Interviewer: The target is isoprenyl transferase from Bacteria, and the binder is an 87-residue miniprotein, which serves as the first template.

Target sequence: MTKLKIPSHIAIIMDGNGRWAKKRMLPRTIGHNAGVKALKRTIKIAYEIGVKHLSVYVFSTENWKRPKPEVDFLMSILNNIIEKEVKELNDYGVKVKFCGEISELSPSLQDKINWAEEFTKKNNKLHLNLLVNYGSRKEIVSAVQQLIKEGCQNITEEEISSHLYTKESPDPELIIRTGGDNRLSNFMLWQGAYSEIWVTKQYWPDFNRKILMKAIEDFSGRDRRFGGLNE

Starting binder sequence: MTRDPEHQLSPLALLVLAYMMADDDDPYPPQSEAESAEFRAMIRDAVREAEDLSEENRDIFIRILARFARYNGDPLTEDEIRALLDR

Predicted starting complex, target first:
């Protein structure tokens, strides 16, 4: 009866990998591997249902900023896997963007990021924003600093929005958090000013089509209730 | 029956990928004996993949594996990991 409104941009805080593993008496590392599988699954589902932009919070971790010898070693192990995954995304028509303070990362990581963005740049079926070394407060400061360097005398909301790491995507209509915590954790504070927020107690590795569609149904119902009438 | 390509990722690559995706804010109590046994099996498999490391890369690998152990709440020490690499 009621037509579902598919959000153009969904943003996700992927939480609960460790707790998923602990509940199963498994090492934490296995939980994170299951979380990667859930991410790959979610990207495919988003493409299939017509979501245009998907943003995922790879929490601000020091792992991306480790000393050059460690990062180089880690990248030597992951290089072929990263290339395979990016080529797979490219085959789906996914455009990959890394959003965050990329210049703070090691040169070898920056080179790989640049390669992945360049390799997928022509795609437009799904825009995937990977928020890495990301903090919303720092994002806003960076946008203002850019505007100052450009000689802007009167900063507007539109000018800030056009200088965010995520400037190539519209604001998310729906922000999802798994793992049960009801907070944003410095995630897309500017872009999410009007977002519906949907929290589930399900851990990220359990996230699937059924849960995503539940979030979209709830989003569509909220919009319908307020969309044409004053209460 | 053919294996899913995802099931063919190397043990070392799986550990490194999980490490890069880690969320330090996600609580995980210290590992039980059974969880440690499973984790240590993963470490042994990863060690078998890391053949012929230079002395510098060997030290880096030991430090990374010790960090993996601490992240998982496993008491495995650098010396114990070094012994695994030395056989």
């Amino acid at each position: 009866m009621t037509k579902l409104k598919i959000p153009s941009h969904i943003a996700i805080i992927m939480d609960g990998n460790g707790r998923w593993a602990k509940k199963r008496m498994l090492p934490r590392t296995i939980g994170h591997n299951a979380g990667v599988k859930a991410l790959k699954r979610t990207i495919k589902i988003a493409y299939e249902i017509g979501v245009k932009h998907l943003s995922v919070y790879v929490f601000s971790t020091e792992n991306w900023k480790r000393p050059k010898p460690e990062v180089d070693f880690l990248m030597s192990i992951l290089n072929n896997i990263i290339e395979k995954e990016v080529k797979e995304l490219n085959d789906y028509g996914v455009k990959v963007k890394f959003c965050g303070e990329i210049s703070e990362l090691s040169p070898s990581l920056q080179d790989k990021i640049n390669w992945a963005e360049e390799f997928t740049k022509k795609n437009n079926k799904l825009h995937l924003n990977l928020l890495v070394n990301y903090g919303s407060r720092k994002e806003i400061v960076s946008a203002v600093q850019q505007l100052i360097k450009e000689g802007c005398q009167n900063i507007t909301e539109e000018e800030i929005s056009s200088h965010l790491y995520t400037k190539e995507s519209p604001d998310p209509e729906l922000i999802i958090r798994t793992g049960g915590d009801n907070r944003l954790s410095n995630f897309m504070l500017w872009q999410g000013a009007y977002s519906e927020i949907w929290v589930t107690k399900q851990y990220w590795p359990d996230f699937n089509r059924k849960i995503l569609m539940k979030a979209i149904e709830d989003f569509s119902g909220r919009d319908r209730r307020f969309g044409g009438l004053n209460e | 029956m053919t294996r899913d390509p995802e099931h063919q990722l190397s043990p070392l690559a799986l550990l490194v990928l999980a490490y890069m995706m880690a969320d330090d804010d996600d609580p995980y109590p210290p590992q039980s004996e059974a969880e440690s046994a499973e984790f240590r099996a993963m470490i042994r498999d990863a060690v078998r993949e890391a053949e012929d490391l230079s002395e510098e890369n060997r030290d880096i690998f030991i430090r990374i594996l010790a960090r993996f152990a601490r992240y998982n709440g496993d008491p495995l020490t650098e010396d114990e990991i070094r012994a695994l690499l030395d056989r």

Designer: Everything here is computed rather than measured: the structures are models, and each change in binding is read from how a structure prediction model rates that variant's interface.

Interviewer: The first variant carries two mutations, E6S and N72F. Tell me plainly whether they help or harm the binder's predicted binding.

Designer: Binder E6, in the loop near the start of the chain, only grazes target K40. Binder N72, in helix 3, uses its side chain to hydrogen-bond to the backbone of target R28. The pair harms predicted binding. The model no longer places either new residue with confidence, so there are no new contacts to read. Phenylalanine cannot replace the asparagine's hydrogen bond, which may matter, but E6S came along and neither mutation can be blamed alone. The template stays as it was.

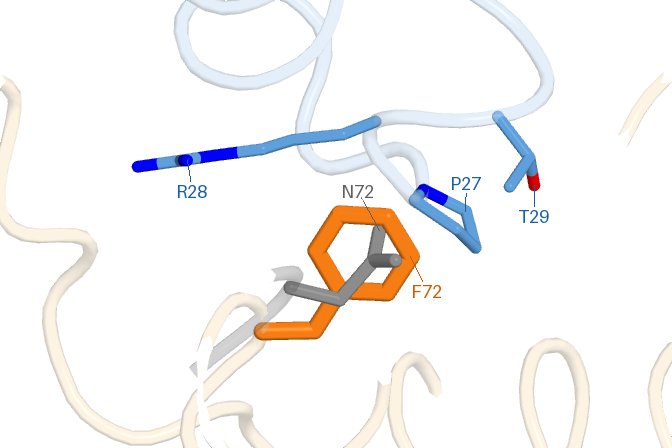
Close-up of N72F, with the old side chain in gray, the new one in orange and target residues P27, R28 and T29 in blue. In every panel, a dashed line is a polar contact in that particular model; only those that persist from model to model count as bonds in the text.

Interviewer: Next come D26G and Y71W together. Do they damage predicted binding to the target?

Designer: Binder D26, in the loop after helix 1, forms a salt bridge with target R19 and a backbone hydrogen bond to target R28. Binder Y71, late in helix 3, packs against R28 and hydrogen-bonds to R28 and H32. The damage doesn't show: predicted binding is about the same. G26 now only brushes R28, while W71 lies against both R28 and H32 and keeps a backbone hydrogen bond to R28. The broad aromatic surface of tryptophan may make up for the lost charge and polar contacts. With no gain, the template is unchanged.

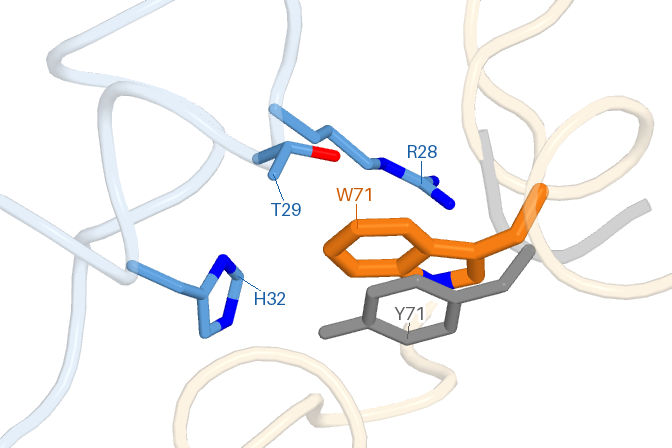
Close-up of Y71W beside target residues R28, T29 and H32.

Interviewer: L17A and N72Q are next. Do they disrupt the binder's predicted association with the target?

Designer: Binder L17, in helix 1, makes slight contact with target V36 and L78. N72 still has its side-chain hydrogen bond to the backbone of R28. Yes, the predicted association is disrupted. Neither A17 nor Q72 gets a position worth trusting, so the contacts don't explain the loss. Alanine is smaller and gives up greasy surface, which could contribute, but the two mutations aren't separated here. The template carries on without them.

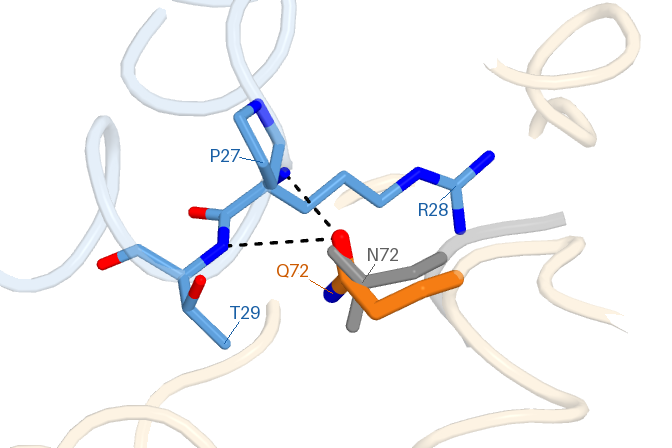
Close-up of N72Q near target residues P27, R28 and T29.

Interviewer: Now a single mutation, E35Q. Does it help or harm?

Designer: Binder E35, at the start of helix 2, packs against target K22, M25 and L26, and its negative charge pairs with K22. The mutation harms predicted binding. Q35 hydrogen-bonds to the backbone of M25 instead, and the whole binder settles in a shifted pose, with some contacts gained and others lost elsewhere. Glutamine is nearly the same size as glutamate but has no charge, so the likely cost is the salt bridge to K22. The template keeps E35.

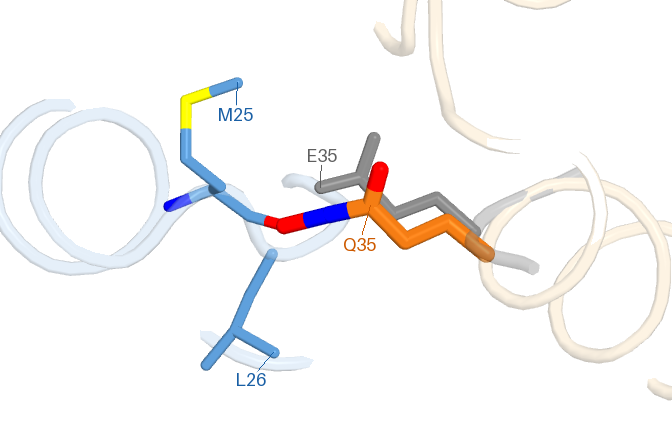
Close-up of E35Q with target residues M25 and L26, the old binder laid onto the new pose.

Interviewer: F61T, also on its own. Does it damage predicted binding?

Designer: Binder F61 is in the middle of helix 3, with its ring against target F73. It does: predicted binding suffers. The model has no reliable placement for T61. Threonine is small and partly polar, so it probably can't fill the space that one aromatic ring offers another. F61 stays in the template.

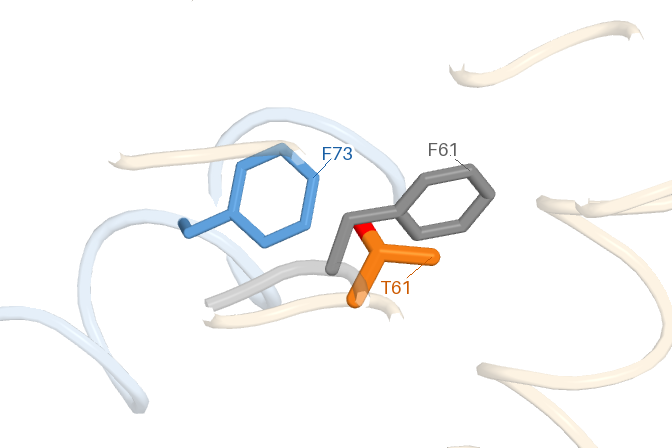
Close-up of F61T facing target residue F73.

Interviewer: P27Y and E35W arrive together, and both are binder positions. Is the predicted association disrupted?

Designer: Binder P27, in the loop between helices 1 and 2, has no steady contact with the target. E35 has the packing and the salt bridge with K22 described earlier. Yes, association is predicted to be disrupted. Both new aromatics are left without a dependable position. Tryptophan, like glutamine, has no charge to offer K22, which fits the earlier loss at position 35, though P27Y may share the blame. The template is not updated.

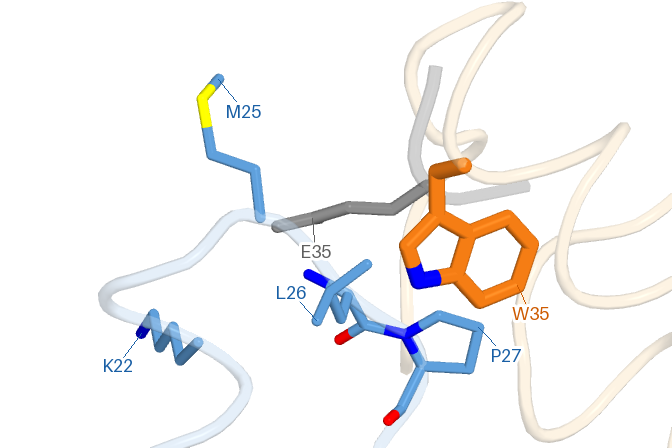
Close-up of E35W among target residues K22, M25, L26 and P27.

Interviewer: D24S with P30A. Plainly, help or harm?

Designer: Both sit in that same connecting loop. Binder D24 lightly touches target R28, and binder P30 makes a backbone hydrogen bond to target K22. The answer is neither, really: predicted binding hardly moves. S24 picks up a hydrogen bond to target E62, while A30 is reduced to a glancing contact with K22. One small polar contact gained and one lost may roughly cancel. The template remains the starting design.

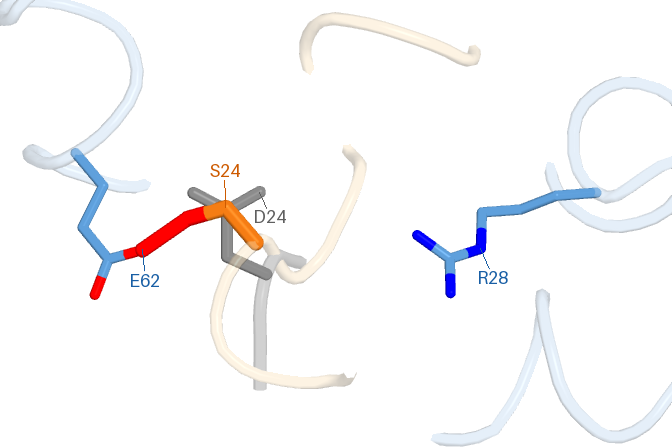
Close-up of D24S with target residues R28 and E62.

Interviewer: What about I60A? Does it damage predicted binding?

Designer: Binder I60, in helix 3 one residue before F61, packs against target P69, E70 and F73. It does damage predicted binding. A60 still reaches E70 and F73 but loses P69, and the hydrogen bond from Y28's side chain to the backbone of R28 disappears as well. The simplest reading is size: alanine covers less of this greasy patch than isoleucine. The template keeps I60.

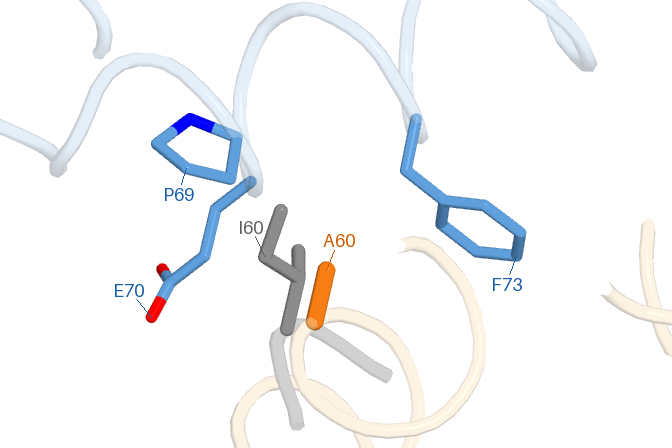
Close-up of I60A with target residues P69, E70 and F73.

Interviewer: A13E puts a charged residue in helix 1. Does it disrupt the predicted association?

Designer: Binder A13, near the start of that helix, just skims target I77, L78 and I81. No, association is predicted to be promoted. E13 packs against I81 and K84 and forms a salt bridge with K84. A negative side chain long enough to reach a lysine is a likely reason for the gain, and since this mutation is alone, the credit is its own. The variant with A13E becomes the new template.

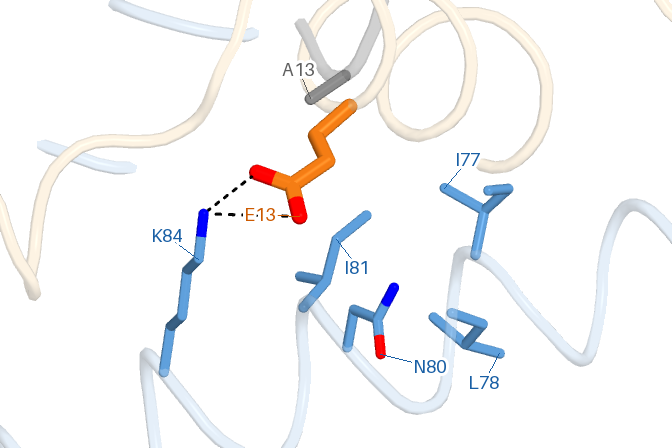
Close-up of A13E with target residues I77, L78, N80, I81 and K84.

Interviewer: On that template, M20F. Help or harm?

Designer: Binder M20, toward the end of helix 1, packs against target L74. M20F harms predicted binding, even though F20 touches more of the target: N63, W64, L74, M75 and L78. Elsewhere, E13 no longer packs against K84. The contact list doesn't really explain the drop. One possibility is that a rigid ring suits this crowded spot less well than a flexible methionine. The A13E template stands.

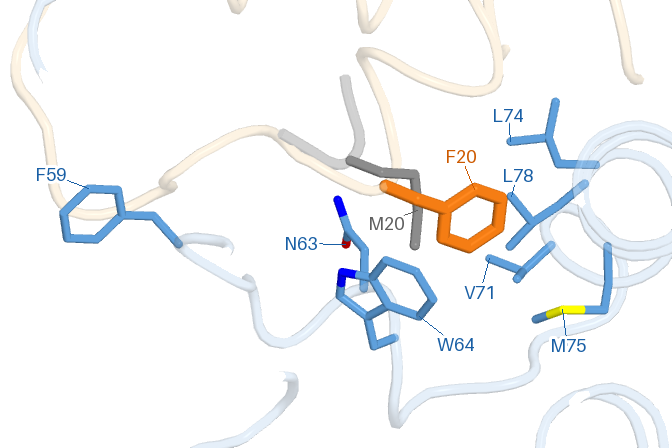
Close-up of M20F with target residues F59, N63, W64, V71, L74, M75 and L78.

Interviewer: A18L and F61H come as a pair. Do they damage predicted binding?

Designer: Binder A18, in helix 1, packs against target T29 and H32, and F61 against F73. They do, and the predicted loss is large. Neither L18 nor H61 is placed with any certainty. Leucine is bulkier than alanine and may crowd the helix, while histidine is more polar than phenylalanine and may suit F73 less well. The pair can't tell us which matters more. Both positions revert in the template.

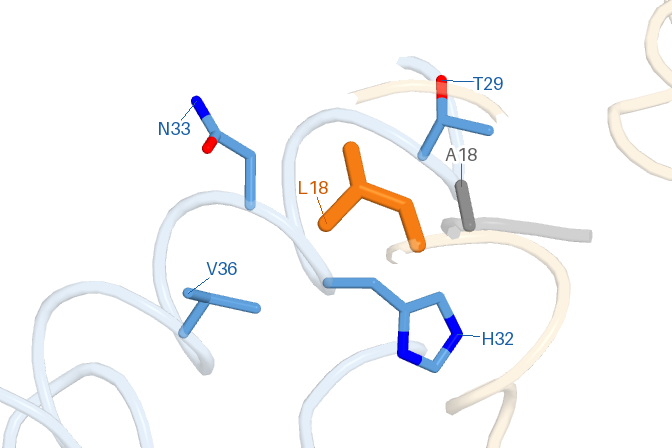
Close-up of A18L with target residues T29, H32, N33 and V36.

Interviewer: S10D and F61Y. Is the predicted association disrupted?

Designer: Binder S10, in the loop just ahead of helix 1, is barely in contact with target K84. F61 has its usual place on F73. Yes, the association is predicted to be strongly disrupted. Again the model commits to no position for either residue. Tyrosine keeps the ring but adds a polar hydroxyl, which might be unwelcome against F73, yet S10D could equally be responsible. The template is untouched.

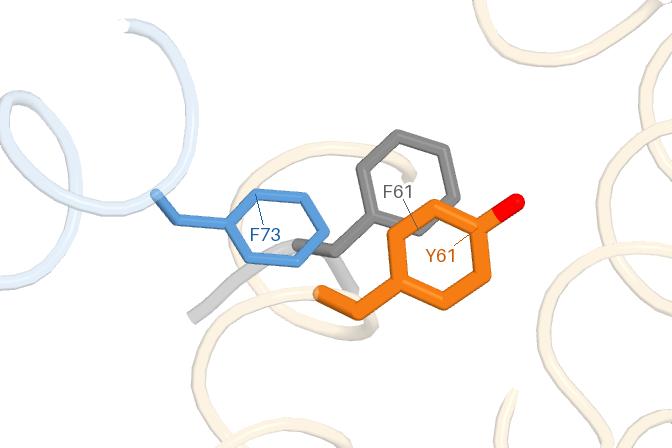
Close-up of F61Y facing target residue F73.

Interviewer: L9R with M42F. Do they help or harm?

Designer: Binder L9, in the first loop, packs against target I81 and K84. Binder M42, in helix 2, packs against target T29 and I30. Together the mutations harm predicted binding. R9 gains a salt bridge with target E85 but comes close to K40, which is also positive, and its packing on I81 is gone. F42 keeps T29 and loses I30. Swapping a greasy side chain for a charged one beside a lysine is a plausible cost, but M42F may add to it. The template is kept.

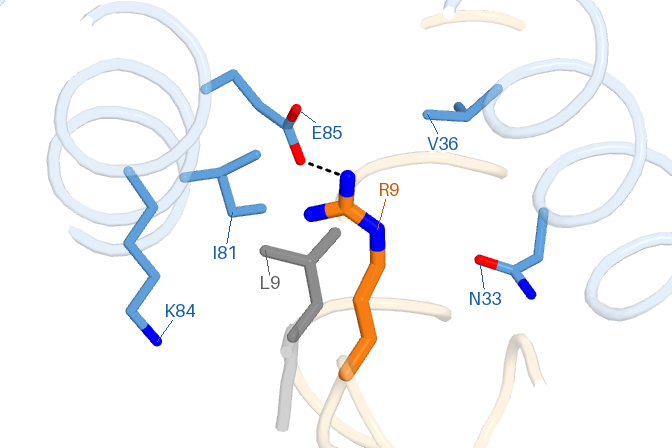
Close-up of L9R with target residues N33, V36, I81, K84 and E85.

Interviewer: A22E and E38V, one gaining a negative charge and one losing it. Do they damage predicted binding?

Designer: Binder A22, in the loop at the end of helix 1, lightly touches target H32 and S60. Binder E38, in helix 2, grazes target L26. They don't; predicted binding improves. E22 packs against R28 and forms a salt bridge with it, while V38 rests on target P27. The likely chemistry is a negative charge meeting a positive one, and a greasy side chain meeting a greasy surface. The two came together, so they share the credit. Both join A13E in the new template.

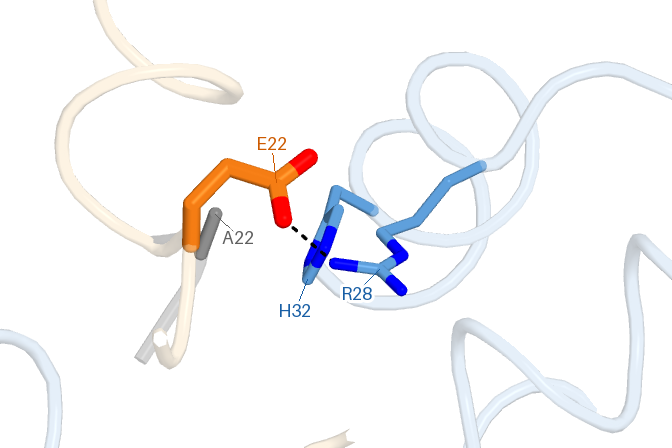
Close-up of A22E with target residues R28 and H32.

Interviewer: S10A, by itself this time. Does it disrupt the predicted association?

Designer: In this template S10 has no steady contact with the target. Yes, the association is predicted to be disrupted, and by a wide margin. A10 touches nothing either, and the only listed change is that L15 stops packing against target T29. That seems too little to account for so large a loss, so the contacts leave it unexplained. The template retains S10.

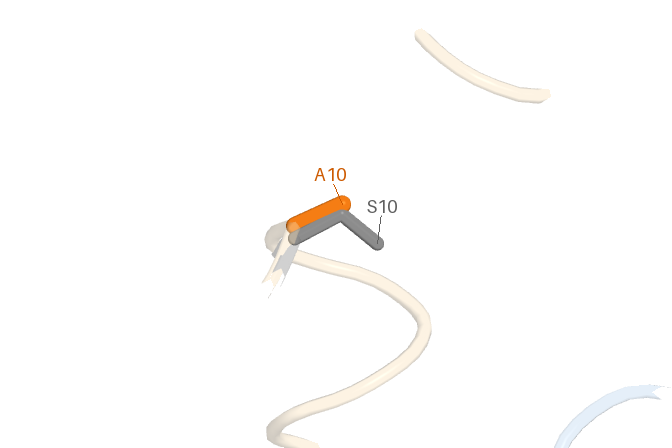
Close-up of S10A, with no target residue near enough to be drawn.

Interviewer: Y28A and N72Q. N72Q has been tried before, with a different partner. Help or harm now?

Designer: Binder Y28, in the connecting loop, packs against target K22 and R28, and its side chain hydrogen-bonds to the backbone of L26. N72 only skims R28 in this template. The pair helps predicted binding. A28 does little more than brush R28, but Q72 forms a hydrogen bond with target T29. Elsewhere, E22 gains a hydrogen bond to H32 and D24 a salt bridge with R66. Those new polar contacts may outweigh what the tyrosine gave up, though the mutations aren't separated. Both enter the template.

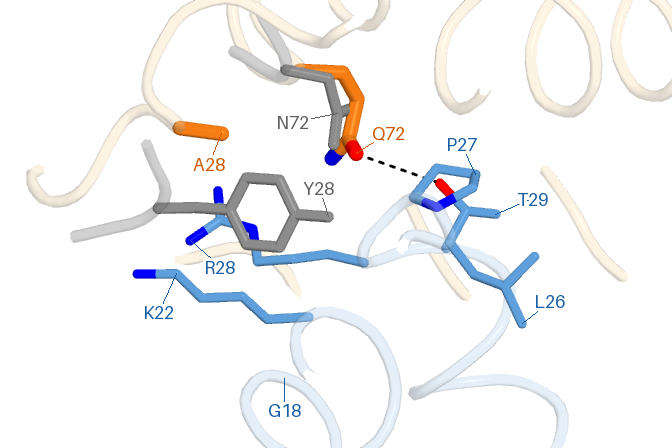
Close-up of Y28A and N72Q with target residues G18, K22, L26, P27, R28 and T29.

Interviewer: M20F returns on the updated template. Does it damage predicted binding here?

Designer: M20 now packs against target W64 and L78. It does; predicted binding suffers again. F20 spreads over F59, N63, W64, L74, M75 and L78, and Y19 gains contacts with N63. As before, more contact comes with a worse prediction, and the contacts don't say why. A poorer fit for the stiffer ring remains only a guess. M20 stays in the template.

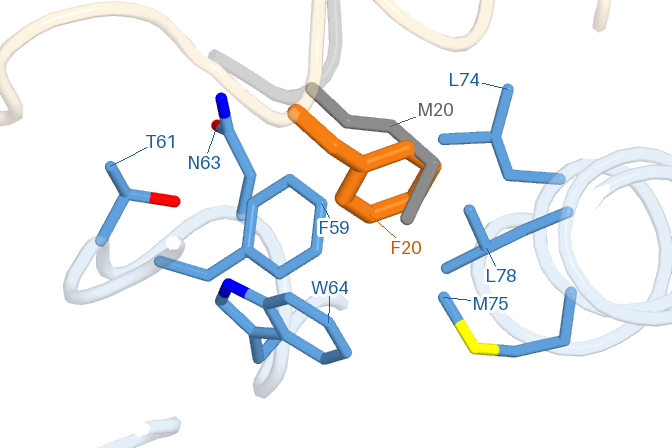
Close-up of M20F with target residues F59, T61, N63, W64, L74, M75 and L78.

Interviewer: Q31M and A34E. Is the predicted association disrupted?

Designer: Binder Q31, in the connecting loop, slightly touches target P27, and binder A34, at the start of helix 2, has no lasting contact. No, association is predicted to be essentially unaffected. M31 packs against P27, and E34 just reaches M25. These are small additions, perhaps too small to matter. The template doesn't change.

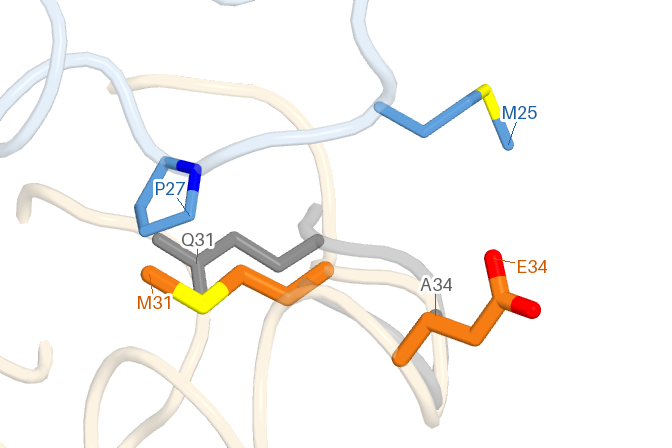
Close-up of Q31M and A34E with target residues M25 and P27.

Interviewer: Then which design is the overall best?

Designer: The template that came out of Y28A and N72Q. It carries A13E, A22E, Y28A, E38V and N72Q, and its predicted binding is far better than the starting design's.

Final binder sequence: MTRDPEHQLSPLELLVLAYMMEDDDDPAPPQSEAESAVFRAMIRDAVREAEDLSEENRDIFIRILARFARYQGDPLTEDEIRALLDR

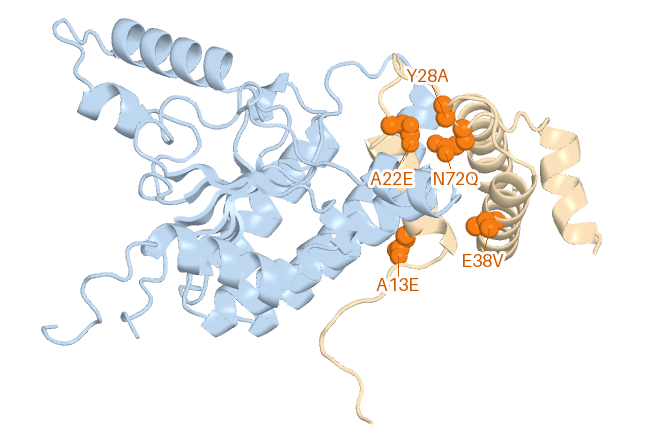
The whole final complex, with the target in pale blue, the binder in pale orange and the side chains that differ from the start as orange spheres.

Interviewer: So what does this target want from a binder?

Designer: First, the predictions favor greasy bulk on helix 3 against target F73. I60 and F61 carry that contact, with L53, N57 and I64 around them. Cutting I60 to alanine or F61 to threonine is predicted to hurt, and histidine or tyrosine at 61 appears only in variants that do badly, each with a second mutation.

Second, they favor negative charge opposite the target's positive residues. E13 pairs with K84, and that gain is clearly its own. E35 faces K22 in the starting design, and removing its charge is predicted to cost binding. E22 pairs with R28, though its benefit is shared with E38V.

Third, they favor matching the greasy patches. M20 does better than phenylalanine beside W64 and L78 in both templates tried. V38 suits P27 and I30, and L9 suits I81, but each was changed alongside another mutation, so those lessons are softer. The same goes for keeping A18 small near T29 and H32.

Position 72 depends on its surroundings: glutamine does poorly with L17A and well with Y28A, where it reaches T29.

Interviewer: And what should a designer avoid?

Designer: By these predictions, avoid shrinking the residues on F73, removing the charge at 35, or placing a positive side chain near K40. Don't assume that more contact means better binding, as M20F shows. And leave S10 alone: replacing it with alanine is predicted to be very costly, even though it hardly touches the target and the contacts don't tell us why.